Scientist: The target is a STAS domain protein from Roseovarius: MTKKLPLTGDLKIASADDLAQQLNTALTNGDVTLCTKKLVSIDAASLQVLLSAFKTAQGLAHRFAVDMPSGSVLETALDRIALLPLAVVENGVLVGINSVQTRQVAA

The starting antibody Fv, numbered sequentially along each chain, is: VH: EVQLVESGGGLVQPGGSLRLSCAASGFTFSDYWMNWVRQAPGKGLEWVGQIEKFGKSSTTHYAESVKGRFTISRDDSKNSLYLQMNSLKTEDTAVYYCARDDLEDDYSIDYWGQGTTVTVSS VL: DIVMTQTPLSLSVTPGQPASISCKSSQSLQPGKDYSFLNWVLQKPGQSPQRLIYEASNRASGVPDRFSGSGSGTDFTLKISRVEAEDVGVYYCMQTYRGVTFGQGTKLEIK

Predicted starting complex, target first:
Amino acid sequence: MTKKLPLTGDLKIASADDLAQQLNTALTNGDVTLCTKKLVSIDAASLQVLLSAFKTAQGLAHRFAVDMPSGSVLETALDRIALLPLAVVENGVLVGINSVQTRQVAA
Amino acid sequence: EVQLVESGGGLVQPGGSLRLSCAASGFTFSDYWMNWVRQAPGKGLEWVGQIEKFGKSSTTHYAESVKGRFTISRDDSKNSLYLQMNSLKTEDTAVYYCARDDLEDDYSIDYWGQGTTVTVSS
Amino acid sequence: DIVMTQTPLSLSVTPGQPASISCKSSQSLQPGKDYSFLNWVLQKPGQSPQRLIYEASNRASGVPDRFSGSGSGTDFTLKISRVEAEDVGVYYCMQTYRGVTFGQGTKLEIK
Repeated sequence: MTKKLPLTGDLKIASADDLAQQLNTALTNGDVTLCTKKLVSIDAASLQVLLSAFKTAQGLAHRFAVDMPSGSVLETALDRIALLPLAVVENGVLVGINSVQTRQVAA
Repeated sequence: EVQLVESGGGLVQPGGSLRLSCAASGFTFSDYWMNWVRQAPGKGLEWVGQIEKFGKSSTTHYAESVKGRFTISRDDSKNSLYLQMNSLKTEDTAVYYCARDDLEDDYSIDYWGQGTTVTVSS
Repeated sequence: DIVMTQTPLSLSVTPGQPASISCKSSQSLQPGKDYSFLNWVLQKPGQSPQRLIYEASNRASGVPDRFSGSGSGTDFTLKISRVEAEDVGVYYCMQTYRGVTFGQGTKLEIK
């Protein structure tokens, strides 16, 4: 059975460790779907925690999915940090993130 | 207007097979998890299973009583939910409801169809 | 599986009087402070089920305010402040946290 976990309000750097712990605990116990309808904002630190959970889920052999309809707060946040093209999305659900290639700095 | 219309019920002998359909309208079908729920005559509601909204590889979950015999599928291009029932038993006799799971707002089943009746009898 | 237990299983109520139904779950339906995955469903005679309450206490659209839900964790209550003839039917609590599970149902009848 997939566990539904709501993600609500403003997610800021101060809450990122708590979020990481919550996701690790949930994924240890099974598949997880994050419900993001009531998410108001998400900062870069908290966003990185969400993206890292895909690797955690893969290592635990559990599914991790994040509700991300078009125009959502989460989609906008990924776009803001230029990661939206790497997102793997199925029917408005973020199911993975492709690897970011190492960039060489020209200047 | 949200509508869910089940069809395909009927009389079938034990060991037989039957396929139920649910036609959805009035909403973006591909955005929702969908459930089958049944009710035996004079009994309470019993969950049969659900299918997630992950497109072509949508994950399914089943009640233990039907696992291995029943298969849920969906065709988002036809706004349709299906229940394939194999190896039917007399205890599968019930009204079968199609039910929408509103993951986006309420995290709850918010709409139910009218039901279709399956009778498994010799 | 999360087991849902309703009490009582049957109620006979004089019109205008209150009614109360209890639902207990075998596991917490509240993984955080803000959500409860507990719902109430009514099935009127000869009809399909219909949603009454979601998130333990939120009335669905069109549900009269004489219906109220309360509770948290594993203990939940549905109250009808003044029972009317149209309230007859079977009431189910339902969890949607992990899969779906129903209580046994509570049949409400008018005396």

Colleague: All structures and binding effects here are a model's predictions, presumably reasonable but not measured.

Scientist: Heavy Glu52 in CDR-H2 hydrogen-bonds to target Thr2 and forms a salt bridge with target Arg63. Does E52L disrupt association?

Colleague: Yes, predicted association is disrupted, so the starting design stays. The mutant has no reliable pose, probably because leucine can make neither polar interaction.

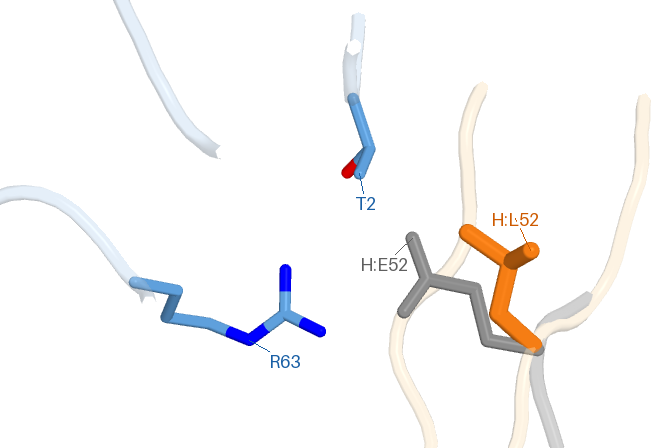
Heavy E52L overlaid on the earlier pose, with the old side chain gray, the new one orange, and target Thr2 and Arg63 blue. Throughout, dashed lines are the polar contacts of just the one model drawn; the text counts only contacts that most of the models share.

Scientist: Light Gly99 in CDR-L3 grazes target Met1. How does G99I affect the thermodynamic favourability of binding?

Colleague: It goes down in the model, so glycine stays. No dependable pose emerges; there may be little room for a side chain.

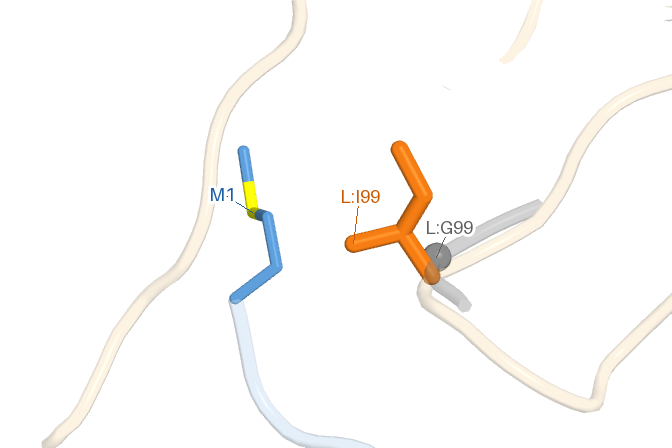
Light G99I with target Met1.

Scientist: Heavy Asp105 in CDR-H3 just reaches target Lys37 and Lys38. Is D105E a stronger or weaker binder than the best design so far?

Colleague: Stronger, by prediction, and it is kept. Glutamate only brushes target Lys37, while light Tyr97 gains packing against target Lys4. The longer side chain may bring its negative charge nearer the lysine's positive one.

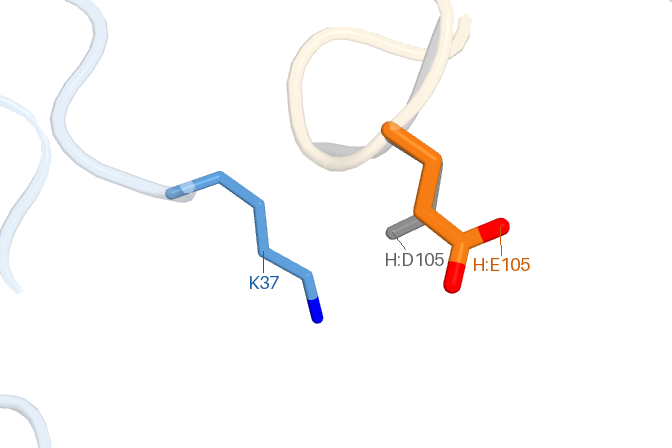
Heavy D105E with target Lys37.

Scientist: Light Thr96 in CDR-L3 hydrogen-bonds through its backbone to target Lys4. Can T96D out-bind the best design so far?

Colleague: No, it is predicted to fall far short and is dropped. The model cannot place it reliably. Threonine may support the loop shape that presents this backbone bond.

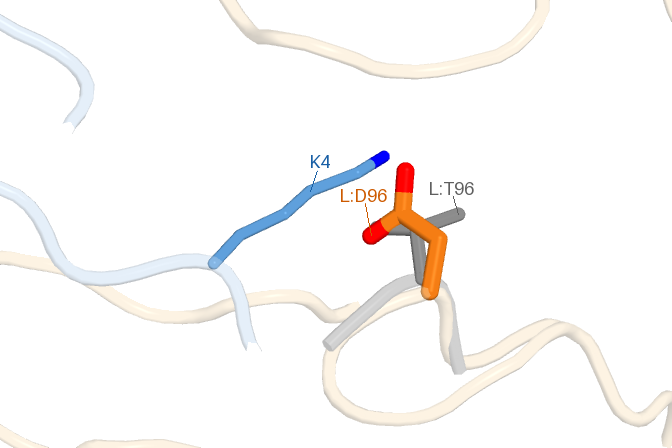
Light T96D with target Lys4.

Scientist: Heavy E52G comes with light Y97L. Heavy Glu52 bonds to target Thr2 and Arg63; light Tyr97 in CDR-L3 rests against target Lys3 and Lys4, pairing backbones with the latter. Does this mutant bind more tightly?

Colleague: No, far less tightly in the model, and the pair is dropped. Its pose is uncertain. Losing the glutamate is a plausible cause, given heavy E52L, but this mutant cannot separate the swaps.

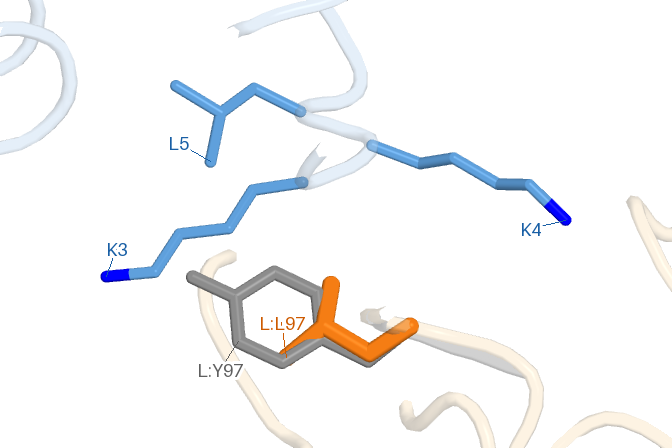
Light Y97L overlaid on the earlier pose, with target Lys3, Lys4 and Leu5.

Scientist: Heavy Phe54 in CDR-H2 lies against target Arg63, Ala65, Val93 and Val95. Does F54Y disrupt association?

Colleague: No, predicted association is about unchanged, so phenylalanine stays. Tyrosine keeps those contacts and adds a hydrogen bond to target Thr33, which may only repay the cost of taking its hydroxyl out of water.

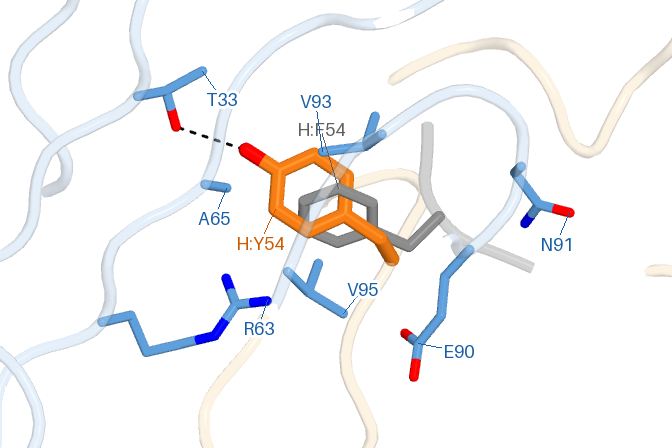
Heavy F54Y with target Thr33, Arg63, Ala65, Val93 and Val95.

Scientist: Heavy F54L changes that same residue, alongside light F37L in CDR-L1, where phenylalanine contacts target Lys4 and Pro6. What happens to the favourability of binding?

Colleague: It goes up greatly in the prediction, and both swaps are kept. Heavy Leu54 contacts target Val93, and light Leu37 skims target Lys4. In CDR-H3, heavy Leu103 gains contact with target Thr33 and heavy Glu104 a salt bridge to target Lys37, though light Asp34 loses its hydrogen bond to target Thr8. Smaller side chains may let CDR-H3 settle closer, but neither swap can be credited alone.

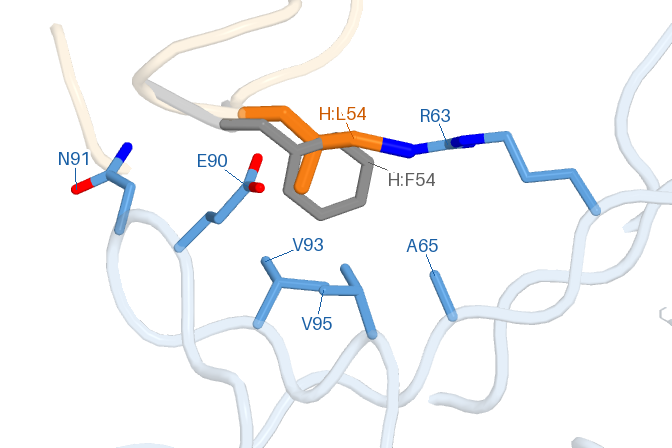
Heavy F54L with target Arg63, Ala65, Val93 and Val95.

Scientist: Light Tyr97 now touches target Lys3 and pairs backbones with target Lys4. Is Y97L alone a stronger or weaker binder?

Colleague: Stronger, as computed, and it is kept. Leucine preserves both contacts, while light Pro31 loses a backbone hydrogen bond to target Gln22, so contacts don't explain the gain. This points to heavy E52G as the likely problem in the earlier pair.

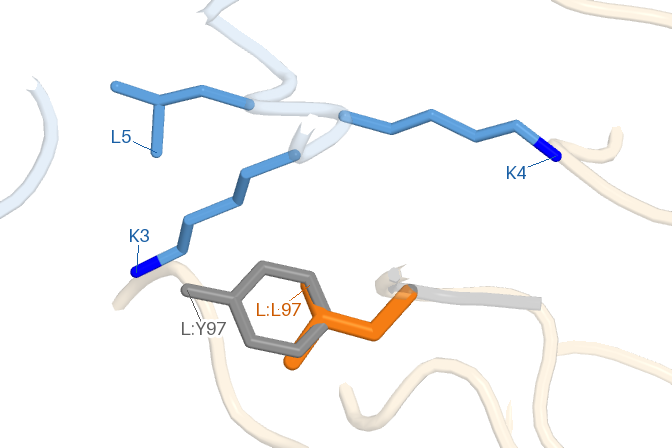
Light Y97L with target Lys3, Lys4 and Leu5.

Scientist: Light Arg98 in CDR-L3 lies against target Lys3, positive beside positive. Can R98L out-bind the best design so far?

Colleague: No, it falls short in the model, so arginine stays. Leucine removes the like charge and touches target Met1, Thr2 and Lys3, and hydrogen bonds to target Arg63 and Gln22 appear elsewhere. These contacts leave the loss unexplained.

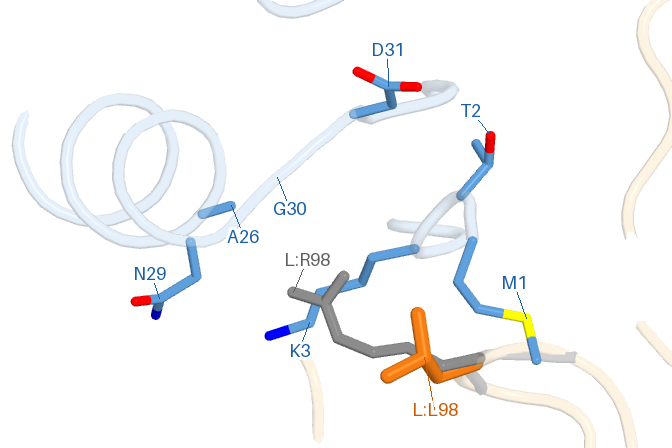
Light R98L with target Met1, Thr2 and Lys3.

Scientist: Light Pro31 in CDR-L1 sits against target Leu5 and Pro6, and light Gly99 grazes target Met1 and Thr2. Does P31I with G99W bind more tightly?

Colleague: No, predicted binding is far weaker, and neither is kept. There is no trustworthy pose. Tryptophan may crowd the target's N-terminus, and losing proline may loosen CDR-L1.

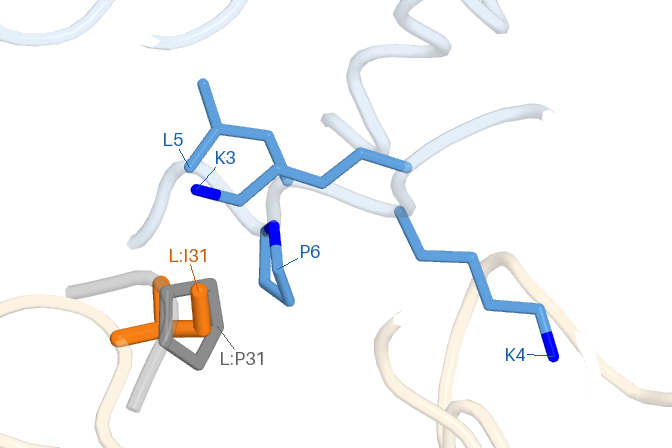
Light P31I overlaid on the earlier pose, with target Lys3, Lys4, Leu5 and Pro6.

Scientist: Heavy Glu104 touches target Lys37 but sits near the similarly charged target Asp67. Does E104F disrupt association?

Colleague: Yes, modelled association is disrupted, so glutamate stays. Phenylalanine still touches the lysine, suggesting that charge attraction there outweighs repulsion from the aspartate.

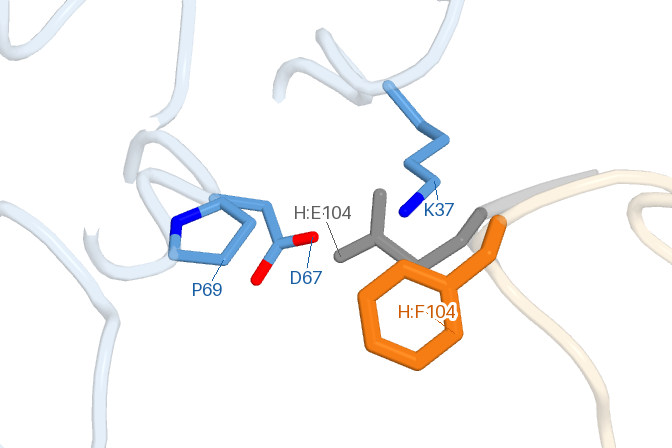
Heavy E104F with target Lys37, Asp67 and Pro69.

Scientist: Light Tyr35 in CDR-L1 leans on target Pro6 and hydrogen-bonds to its backbone. How does Y35F affect the favourability of binding?

Colleague: It is essentially unaffected in the prediction, and the swap is not kept. Phenylalanine retains the packing without the hydrogen bond, so the hydroxyl seems to add little.

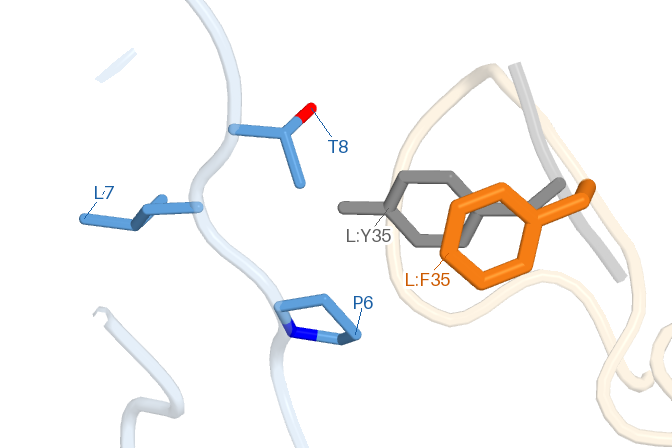
Light Y35F with target Pro6, Leu7 and Thr8.

Scientist: Back to light Arg98, beside target Lys3. Is R98Q a stronger or weaker binder?

Colleague: Weaker, by prediction, so arginine stays. Glutamine touches target Met1 instead. Both neutral replacements lose ground, so arginine may contribute something the contacts don't reveal.

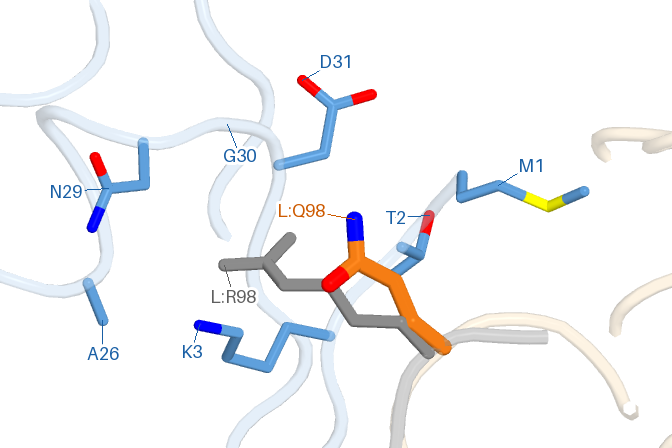
Light R98Q with target Met1, Thr2 and Lys3.

Scientist: Heavy Lys56 in CDR-H2 brushes target Glu90, and light Tyr35 still holds target Pro6. Can heavy K56D with light Y35E out-bind the best design so far?

Colleague: Yes, it is predicted to, and both are kept. Neither new residue makes steady target contact, and light Glu55 loses its salt bridge to target Lys38, so contacts don't account for it. Added negative charge might suit this lysine-rich face at longer range, but each swap's share is unknown.

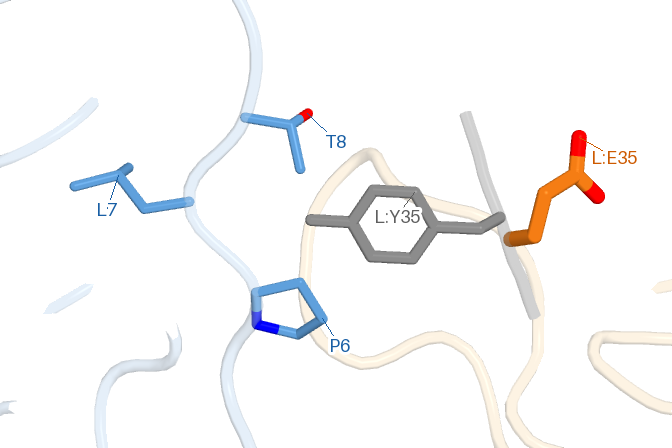
Light Y35E with target Pro6, Leu7 and Thr8.

Scientist: Light Gly99 still lightly touches target Met1 and Thr2. Does G99D bind more tightly?

Colleague: No, far less tightly, as modelled, so glycine stays. Aspartate contacts target Met1 and hydrogen-bonds to the backbone of target Thr2. However, heavy Trp47 loses that methionine, and heavy Glu52 and His61 lose their hydrogen bonds to that threonine. The swap seems to draw the target's N-terminus out of the heavy chain's grip.

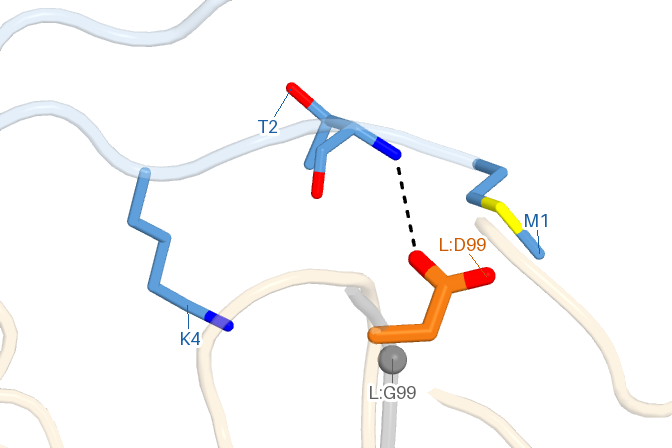
Light G99D with target Met1, Thr2 and Lys4.

Scientist: Light Leu97 rests on target Lys3 and pairs backbones with target Lys4. Does L97T disrupt association?

Colleague: Yes, predicted association is disrupted, so leucine stays. The backbone bond survives but the packing goes, probably because threonine is too short to reach the lysine's hydrocarbon stem.

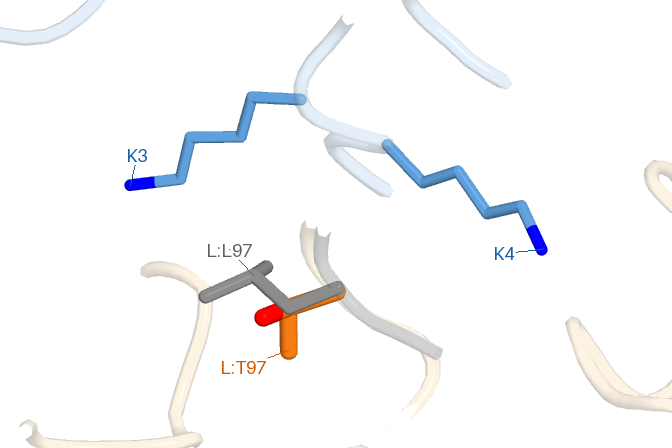
Light L97T with target Lys3 and Lys4.

Scientist: Which design is best overall?

Colleague: The one with heavy F54L, K56D and D105E and light Y35E, F37L and Y97L. It has a confidently modelled interface and is predicted to bind far better than the start: VH: EVQLVESGGGLVQPGGSLRLSCAASGFTFSDYWMNWVRQAPGKGLEWVGQIEKLGDSSTTHYAESVKGRFTISRDDSKNSLYLQMNSLKTEDTAVYYCARDDLEEDYSIDYWGQGTTVTVSS VL: DIVMTQTPLSLSVTPGQPASISCKSSQSLQPGKDESLLNWVLQKPGQSPQRLIYEASNRASGVPDRFSGSGSGTDFTLKISRVEAEDVGVYYCMQTLRGVTFGQGTKLEIK

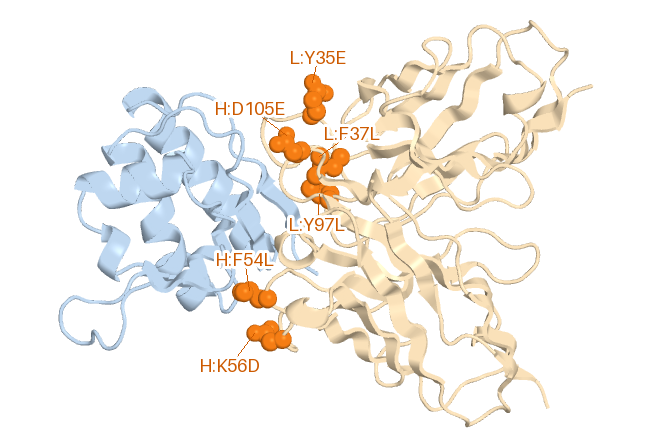
The final complex, with the target pale blue, the binder pale orange, and side chains that differ from the start as orange spheres.

Scientist: What does this target want from a binder?

Colleague: The predictions favour an undisturbed grip on its N-terminal residues. Heavy framework Trp47 and His61 cradle target Met1, and heavy Glu52 and His61 hydrogen-bond to target Thr2. Target Lys4 meets heavy Trp33, the charge of heavy Asp101, and the backbones of light Thr96 and Leu97. Along light positions 96 to 99, the favoured residues are threonine, leucine, arginine and glycine.

Further along, they favour hydrophobic heavy Leu103 against target Thr33 and Cys35, positive heavy Lys53 at target Asp67, and glutamates at heavy 104 and 105 facing target Lys37. Leucines at heavy 54 and light 37 are favoured as a pair, as are acids at heavy 56 and light 35.

They argue against adding a side chain at light 99, putting aspartate at light 96, neutralising light Arg98, or removing the acid at heavy 52 or 104. Extra contacts alone are a poor guide to predicted binding, especially when they displace existing ones.